Q: What surface of the target does this binder cover?

A: The target is a bacterial cupin domain protein. The binder, an antibody Fv, is modelled across several of its strands and the neighbouring loops, a surface that mixes nonpolar and charged side chains. All structures and effects of sequence changes here are computed, not measured.

Q: The target sequence is: MQRDQLTFRNGFRLSIANQRSQAAVMVIPPGSSEGGPDNDHRASDQWLYVVEGTGAAIVNGHRYPLKPGAIILIERGDRHELKATGRSPLKTVNLYVPPAFEDKDTPRPAGMSSQRP

The starting binder is: VH: QVQLQQSGPRLVRPSQTLSLTCAISGDSISAFLAAWSWIRQSPSRGLEWLGRTLVQSDGENDYAVSVKSRITVNPDTSRNQFTLQLNSVTPEDTALYYCARRKGGSPWGGGFYFHYWGQGTLVTVSS VL: QSALTQPASVSGSPGQSITISCTGTSSAVGRYYYVNWYQQHPDKAPKVLLYENSKRASGVSSRFSGSKSGNTASLTISGLQAEDQADYHCSSKAKGTGAVFGGGTKLTVL

How do we tell their residues apart?

A: H: marks the binder's heavy chain and L: its light chain, while target residues have no prefix. Numbering is sequential along each chain, without an antibody scheme. Each round makes a substitution in the best design so far, called the reference.

Q: What does L:Y34N do to binding?

A: Nothing notable; predicted binding holds steady. In CDR-L1, L:Tyr34 lies against Pro107, Arg108 and Pro109, whereas the smaller asparagine makes no lasting contact. Heavy-chain contacts also shift, including a new hydrogen bond from H:Ser57 to Arg13, which may help offset the loss. The starting design remains the reference.

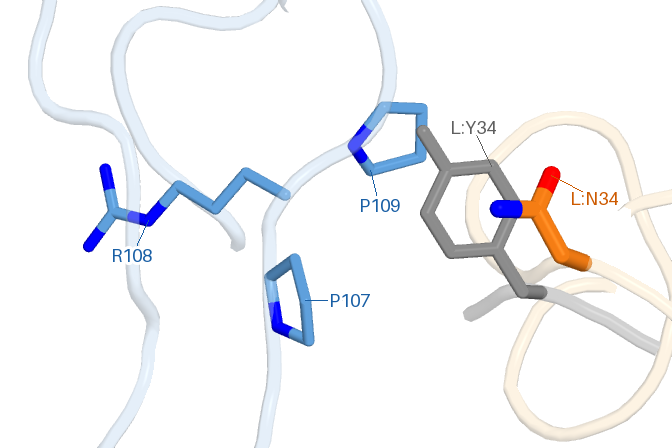
L:Y34N beside Pro107, Arg108 and Pro109, with the old side chain in gray, the new one in orange and target residues in blue. Each close-up shows one of several predicted models, with close polar atoms joined by dashes; the text follows the consensus of the predictions, so the two can differ.

Q: Does the H:F32E variant bind more tightly than the reference?

A: No, it is predicted to bind far less tightly. H:Phe32, in CDR-H1, rests on a largely nonpolar patch formed by Gly11, Met26, Val27, Ile28, Pro29 and Glu34. With glutamate, the binder cannot be placed reliably. Burying a negative charge there, near Glu34, is probably costly.

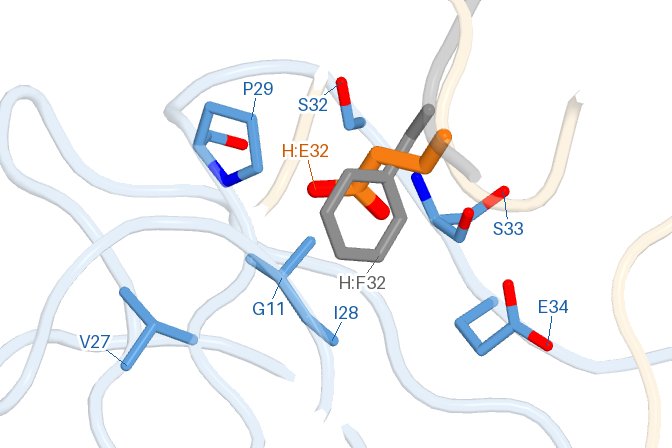
H:F32E laid onto the earlier design's pose, near Gly11, Ile28, Pro29 and Glu34.

Q: Is the H:G109T variant expected to keep, gain or lose binding?

A: It is expected to keep it, and the reference stays. This CDR-H3 residue hydrogen-bonds to Asn39 through its backbone, which threonine does just as glycine does. That may explain the tolerance, even though H:Pro107 slips off Tyr96 and H:Phe112 off Asp105.

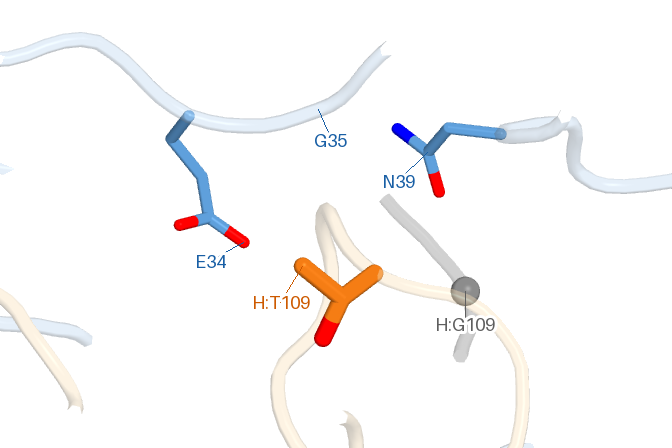
H:G109T with Glu34, Gly35 and Asn39.

Q: Would you expect H:F32L to loosen the binder's hold?

A: No, the predicted hold is about the same. Leucine retains Met26, Ile28 and Pro29 while giving up the ring's contacts with Gly11, Val27 and Glu34. Covering the hydrophobic heart of the patch seems sufficient, even without an aromatic ring. With no gain, the reference keeps phenylalanine.

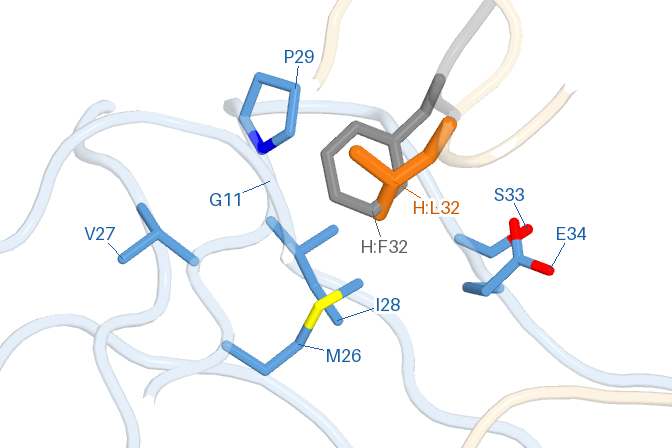
H:F32L with Gly11, Met26, Val27, Ile28, Pro29 and Glu34.

Q: Where does the H:F32T variant stand relative to the reference?

A: Far behind it in predicted binding. Where phenylalanine covers the patch around Ile28, threonine yields no dependable arrangement of the complex, so its contacts are unknown. It is plausibly too short and polar to cover what leucine can.

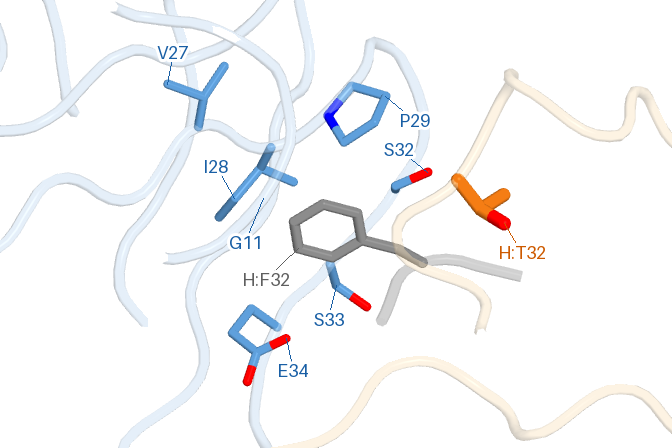
H:F32T near Gly11, Val27, Ile28, Pro29 and Glu34.

Q: What does H:F32R do to binding?

A: It greatly weakens predicted binding. The phenylalanine's nonpolar packing is given up, and no trustworthy pose emerges. Arginine is long, so size alone seems insufficient. With both charges faring badly, the likely requirement is hydrophobic character, despite the nearby Glu34.

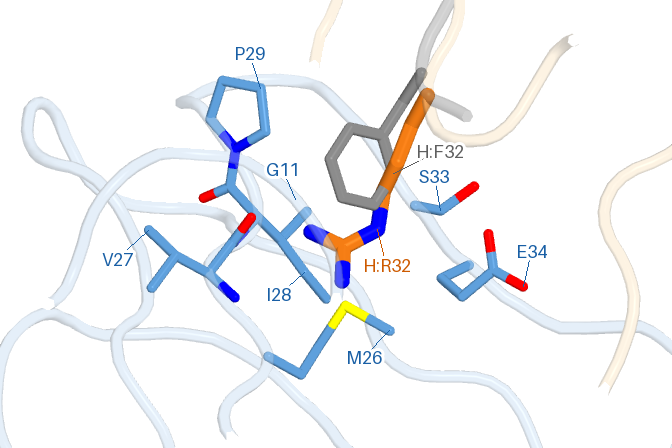
H:F32R laid onto the earlier design's pose, near Met26, Ile28, Pro29 and Glu34.

Q: Does the L:Y32H variant bind more tightly than the reference?

A: No, about as tightly in the prediction, so it is not adopted. Histidine leans on Met112 as the CDR-L1 tyrosine does, suggesting that either ring serves. Some heavy-chain packing against Asp105, Tyr96 and Leu48 disappears without evident cost.

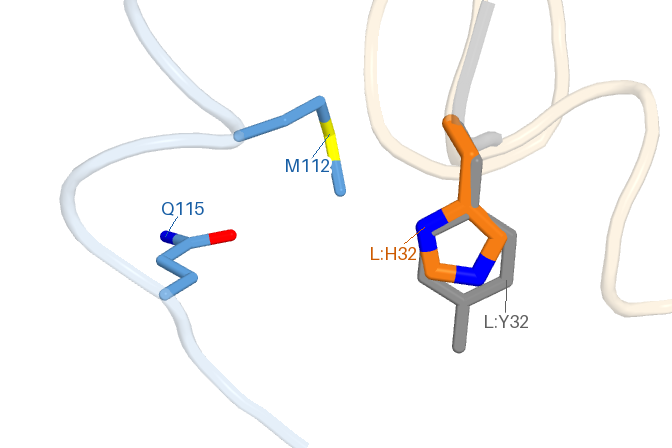
L:Y32H with Met112 and Gln115.

Q: Should the L:R31K variant keep, gain or lose binding?

A: It is predicted to gain binding, and becomes the reference. Arginine at this CDR-L1 position only grazes Met112, and lysine only grazes Met112 and Gln115, with the same charge. Elsewhere, L:Lys93 gains packing against Asp105, while H:Leu33 leaves Glu34, H:Trp108 leaves Leu48 and H:Pro107 loses its backbone hydrogen bond to His41. These contacts do not clearly explain the gain.

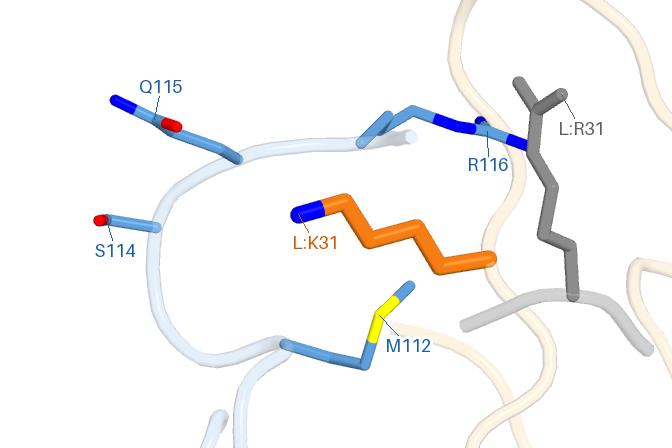
L:R31K, with the old binder laid onto the new pose, near Met112, Ser114, Gln115 and Arg116.

Q: Would you expect H:F32M to loosen the hold?

A: Yes, the modelled hold loosens. Methionine keeps Pro29 and Glu34 but loses the rest of the phenylalanine's patch, including Met26 and Ile28, which leucine retains. Other contacts go too, among them the hydrogen bond from H:Ser106 to Glu34. Shape apparently matters alongside hydrophobicity: a flexible, unbranched chain may fit here less well.

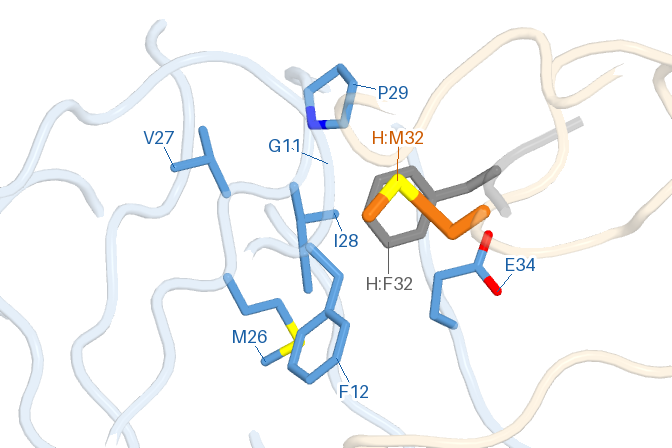
H:F32M with Met26, Val27, Ile28, Pro29 and Glu34.

Q: Where does L:Y33L leave the binder relative to the reference?

A: Behind it in predicted binding. L:Tyr33, in CDR-L1, hydrogen-bonds to Glu102 and nestles against Glu102, Thr106 and Pro109. Leucine merely brushes Pro109. It lacks both the reach and the hydroxyl, which probably outweighs a new contact between H:Trp108 and Asn94.

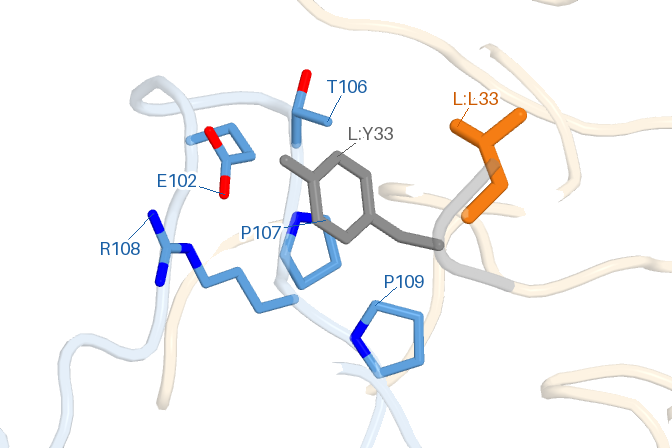
L:Y33L beside Glu102, Thr106 and Pro109.

Q: What does H:L33T do to binding?

A: It weakens predicted binding. In CDR-H1, H:Leu33 sits against Gly11, Phe12 and Met26, whereas threonine only skims Glu34. The shorter, more polar side chain seems to leave that nonpolar surface poorly covered. H:Pro107 regains its backbone hydrogen bond to His41, apparently without compensating.

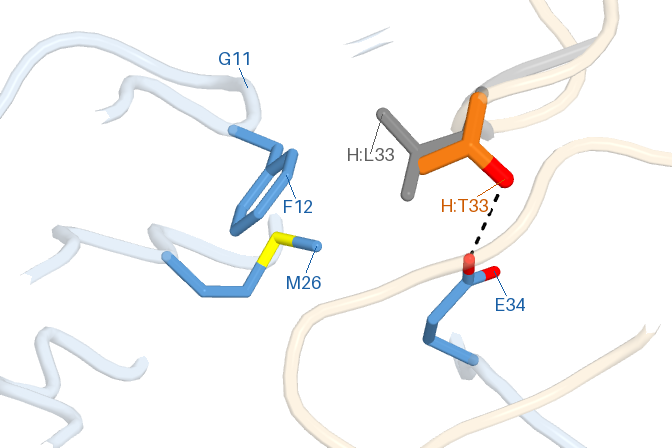
H:L33T with Gly11, Phe12, Met26 and Glu34.

Q: Does the L:S27T variant bind more tightly than the reference?

A: No, it is predicted to bind about as tightly. Neither serine nor threonine at this CDR-L1 position makes persistent contact, so the extra methyl group presumably has nothing on the target to engage. The reference is unchanged.

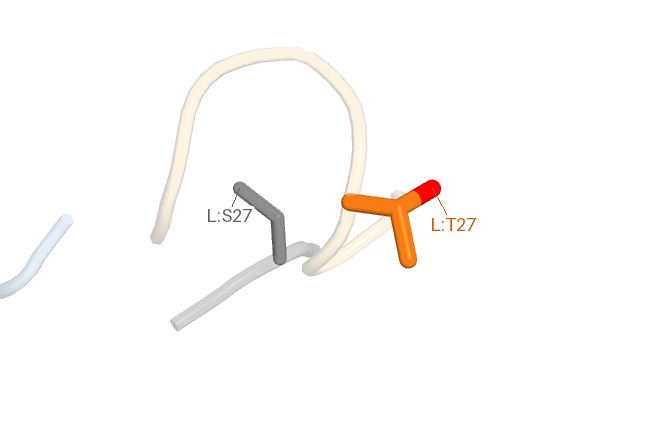
L:S27T, with no target residue close enough to be drawn.

Q: Is the H:S106R variant likely to keep, gain or lose binding?

A: It is expected to lose binding. H:Ser106, in CDR-H3, hydrogen-bonds to Glu34. Arginine could in principle pair with that acid, but instead lies against Phe12, and neighbouring H:Pro107 loses contact with Met26. A small hydrogen-bonding side chain appears to suit this spot better than a long, charged one.

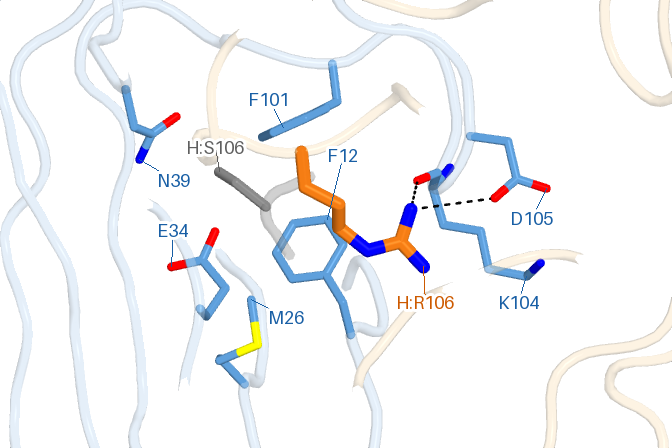
H:S106R among Phe12, Met26, Glu34, Asn39 and Phe101.

Q: Would you expect H:P107I to loosen the hold?

A: No, it tightens the predicted hold, and joins L:R31K in the reference. The CDR-H3 proline contacts Phe12, Met26, Glu34 and Phe101. Isoleucine keeps the hydrophobic partners and makes a backbone hydrogen bond to Glu34. Replacing proline frees a backbone NH and relaxes the loop's geometry, either of which could allow that bond. Elsewhere, H:Glu60 meets Lys104, while H:Phe32 leaves Glu34, H:Leu33 leaves Gly11 and H:Asp58 loses its salt bridge with Arg13.

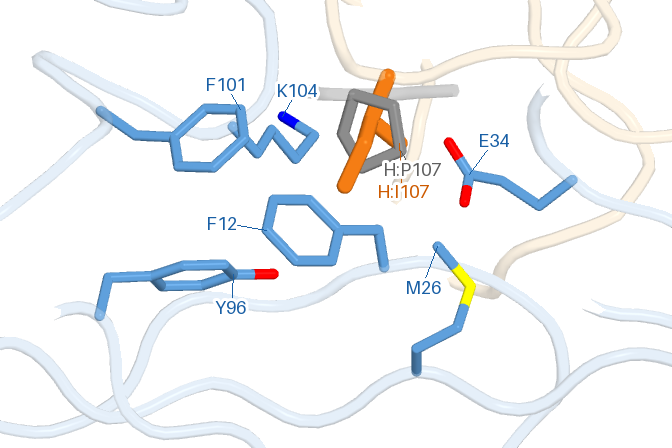
H:P107I among Phe12, Met26, Glu34, Tyr96 and Phe101.

Q: Where does the H:Y113I variant stand relative to the reference?

A: Ahead of it in predicted binding, so the substitution is carried forward. Neither residue at this CDR-H3 position has steady contact with the target, suggesting an indirect effect on loop shape. H:Gly111 gains a backbone-to-backbone hydrogen bond with Asp105, and L:Tyr34 takes over from H:Phe112 against the target's Pro107. However, the salt bridge from H:Arg102 to Asp105 and the H:Glu60 contact with Lys104 disappear, so the cause is uncertain.

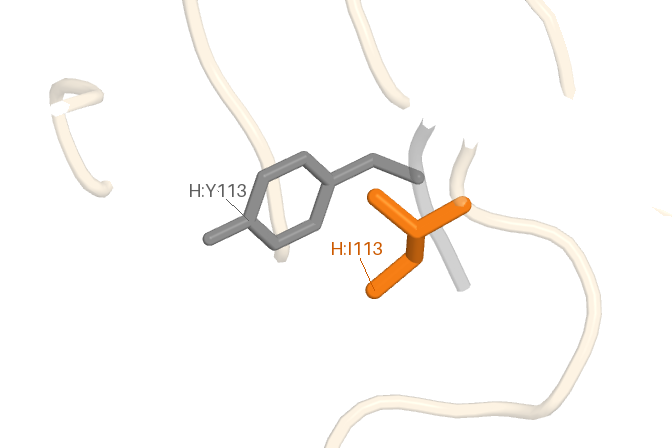
H:Y113I, with no target residue near enough to be shown.

Q: What does H:R52G do to binding?

A: It sharply weakens predicted binding. H:Arg52, in CDR-H2, forms a salt bridge with Asp105, despite sitting near the like-charged Lys104. With glycine, the binder's placement becomes uncertain. Losing the bridge is a plausible cause, though removing so large a side chain could also unsettle the binder's own loops.

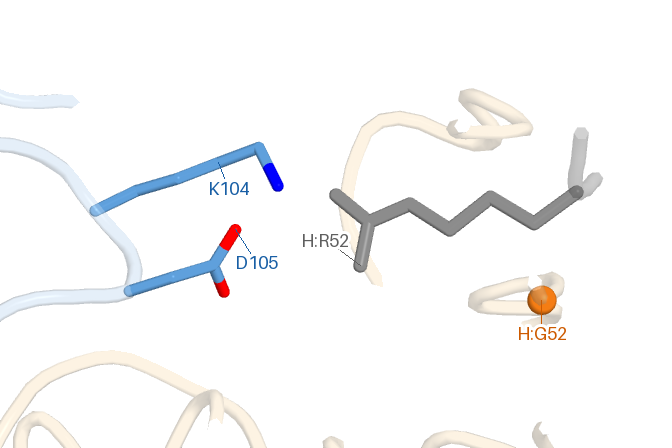
H:R52G with Lys104 and Asp105.

Q: Does the L:N53M variant bind more tightly than the reference?

A: No, computed binding is about level, and the reference stands. The CDR-L2 asparagine makes only glancing contact with Met112, and methionine finds no regular partner. There seems to be little to lose at this edge of the interface.

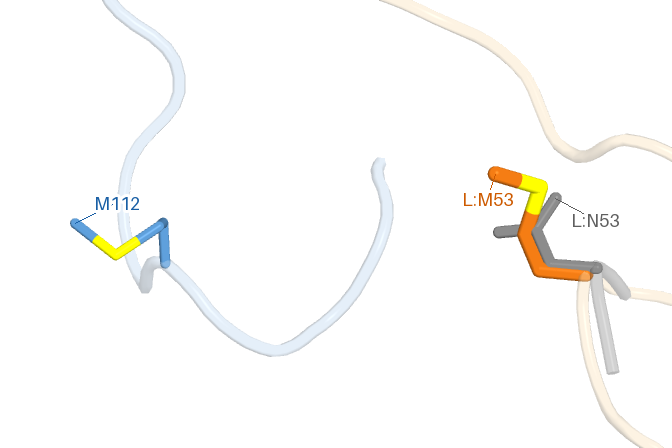
L:N53M near Met112.

Q: Which design comes out best overall?

A: The one carrying L:R31K, H:P107I and H:Y113I. It is predicted to bind far better than the starting design, and its interface is modelled with confidence.

Its sequence is: VH: QVQLQQSGPRLVRPSQTLSLTCAISGDSISAFLAAWSWIRQSPSRGLEWLGRTLVQSDGENDYAVSVKSRITVNPDTSRNQFTLQLNSVTPEDTALYYCARRKGGSIWGGGFIFHYWGQGTLVTVSS VL: QSALTQPASVSGSPGQSITISCTGTSSAVGKYYYVNWYQQHPDKAPKVLLYENSKRASGVSSRFSGSKSGNTASLTISGLQAEDQADYHCSSKAKGTGAVFGGGTKLTVL

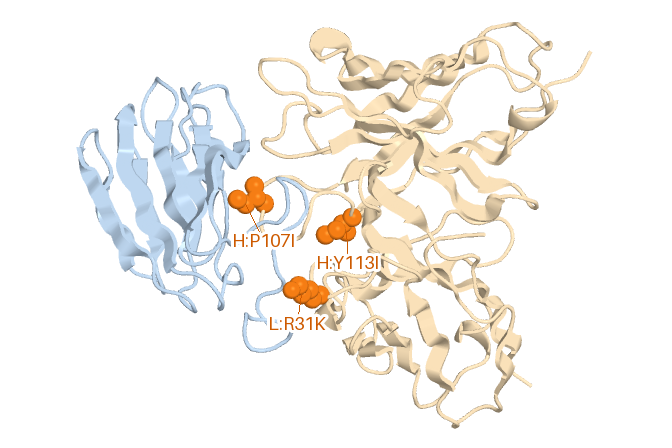
The whole final complex, with the target in pale blue, the binder in pale orange and the side chains that differ from the start as orange spheres.

Q: What does this target want from a binder?

A: The predictions favor well-fitted hydrophobic side chains around Met26. At H:32, that means phenylalanine or leucine against Met26, Ile28 and Pro29. Leucine is preferred to threonine at H:33, and isoleucine to proline at H:107, where it covers Phe12, Met26 and Phe101 while its backbone bonds to Glu34. Neighbouring H:Trp108 is extensively engaged, though no round tests it.

Along the loop from Glu102 to Pro109, they favor keeping H:Arg52 paired with Asp105 and a tyrosine at L:33. L:Lys93 also forms a salt bridge there, with Asp103, but is untested. Lysine at L:31 and isoleucine at H:113 help with little or no direct contact, whereas the visible packing of L:Tyr34 appears dispensable in the starting design.

They argue against charged or small polar residues at H:32 and glycine at H:52 above all. Methionine at H:32, leucine at L:33 and arginine in place of the small H:Ser106 are also best avoided.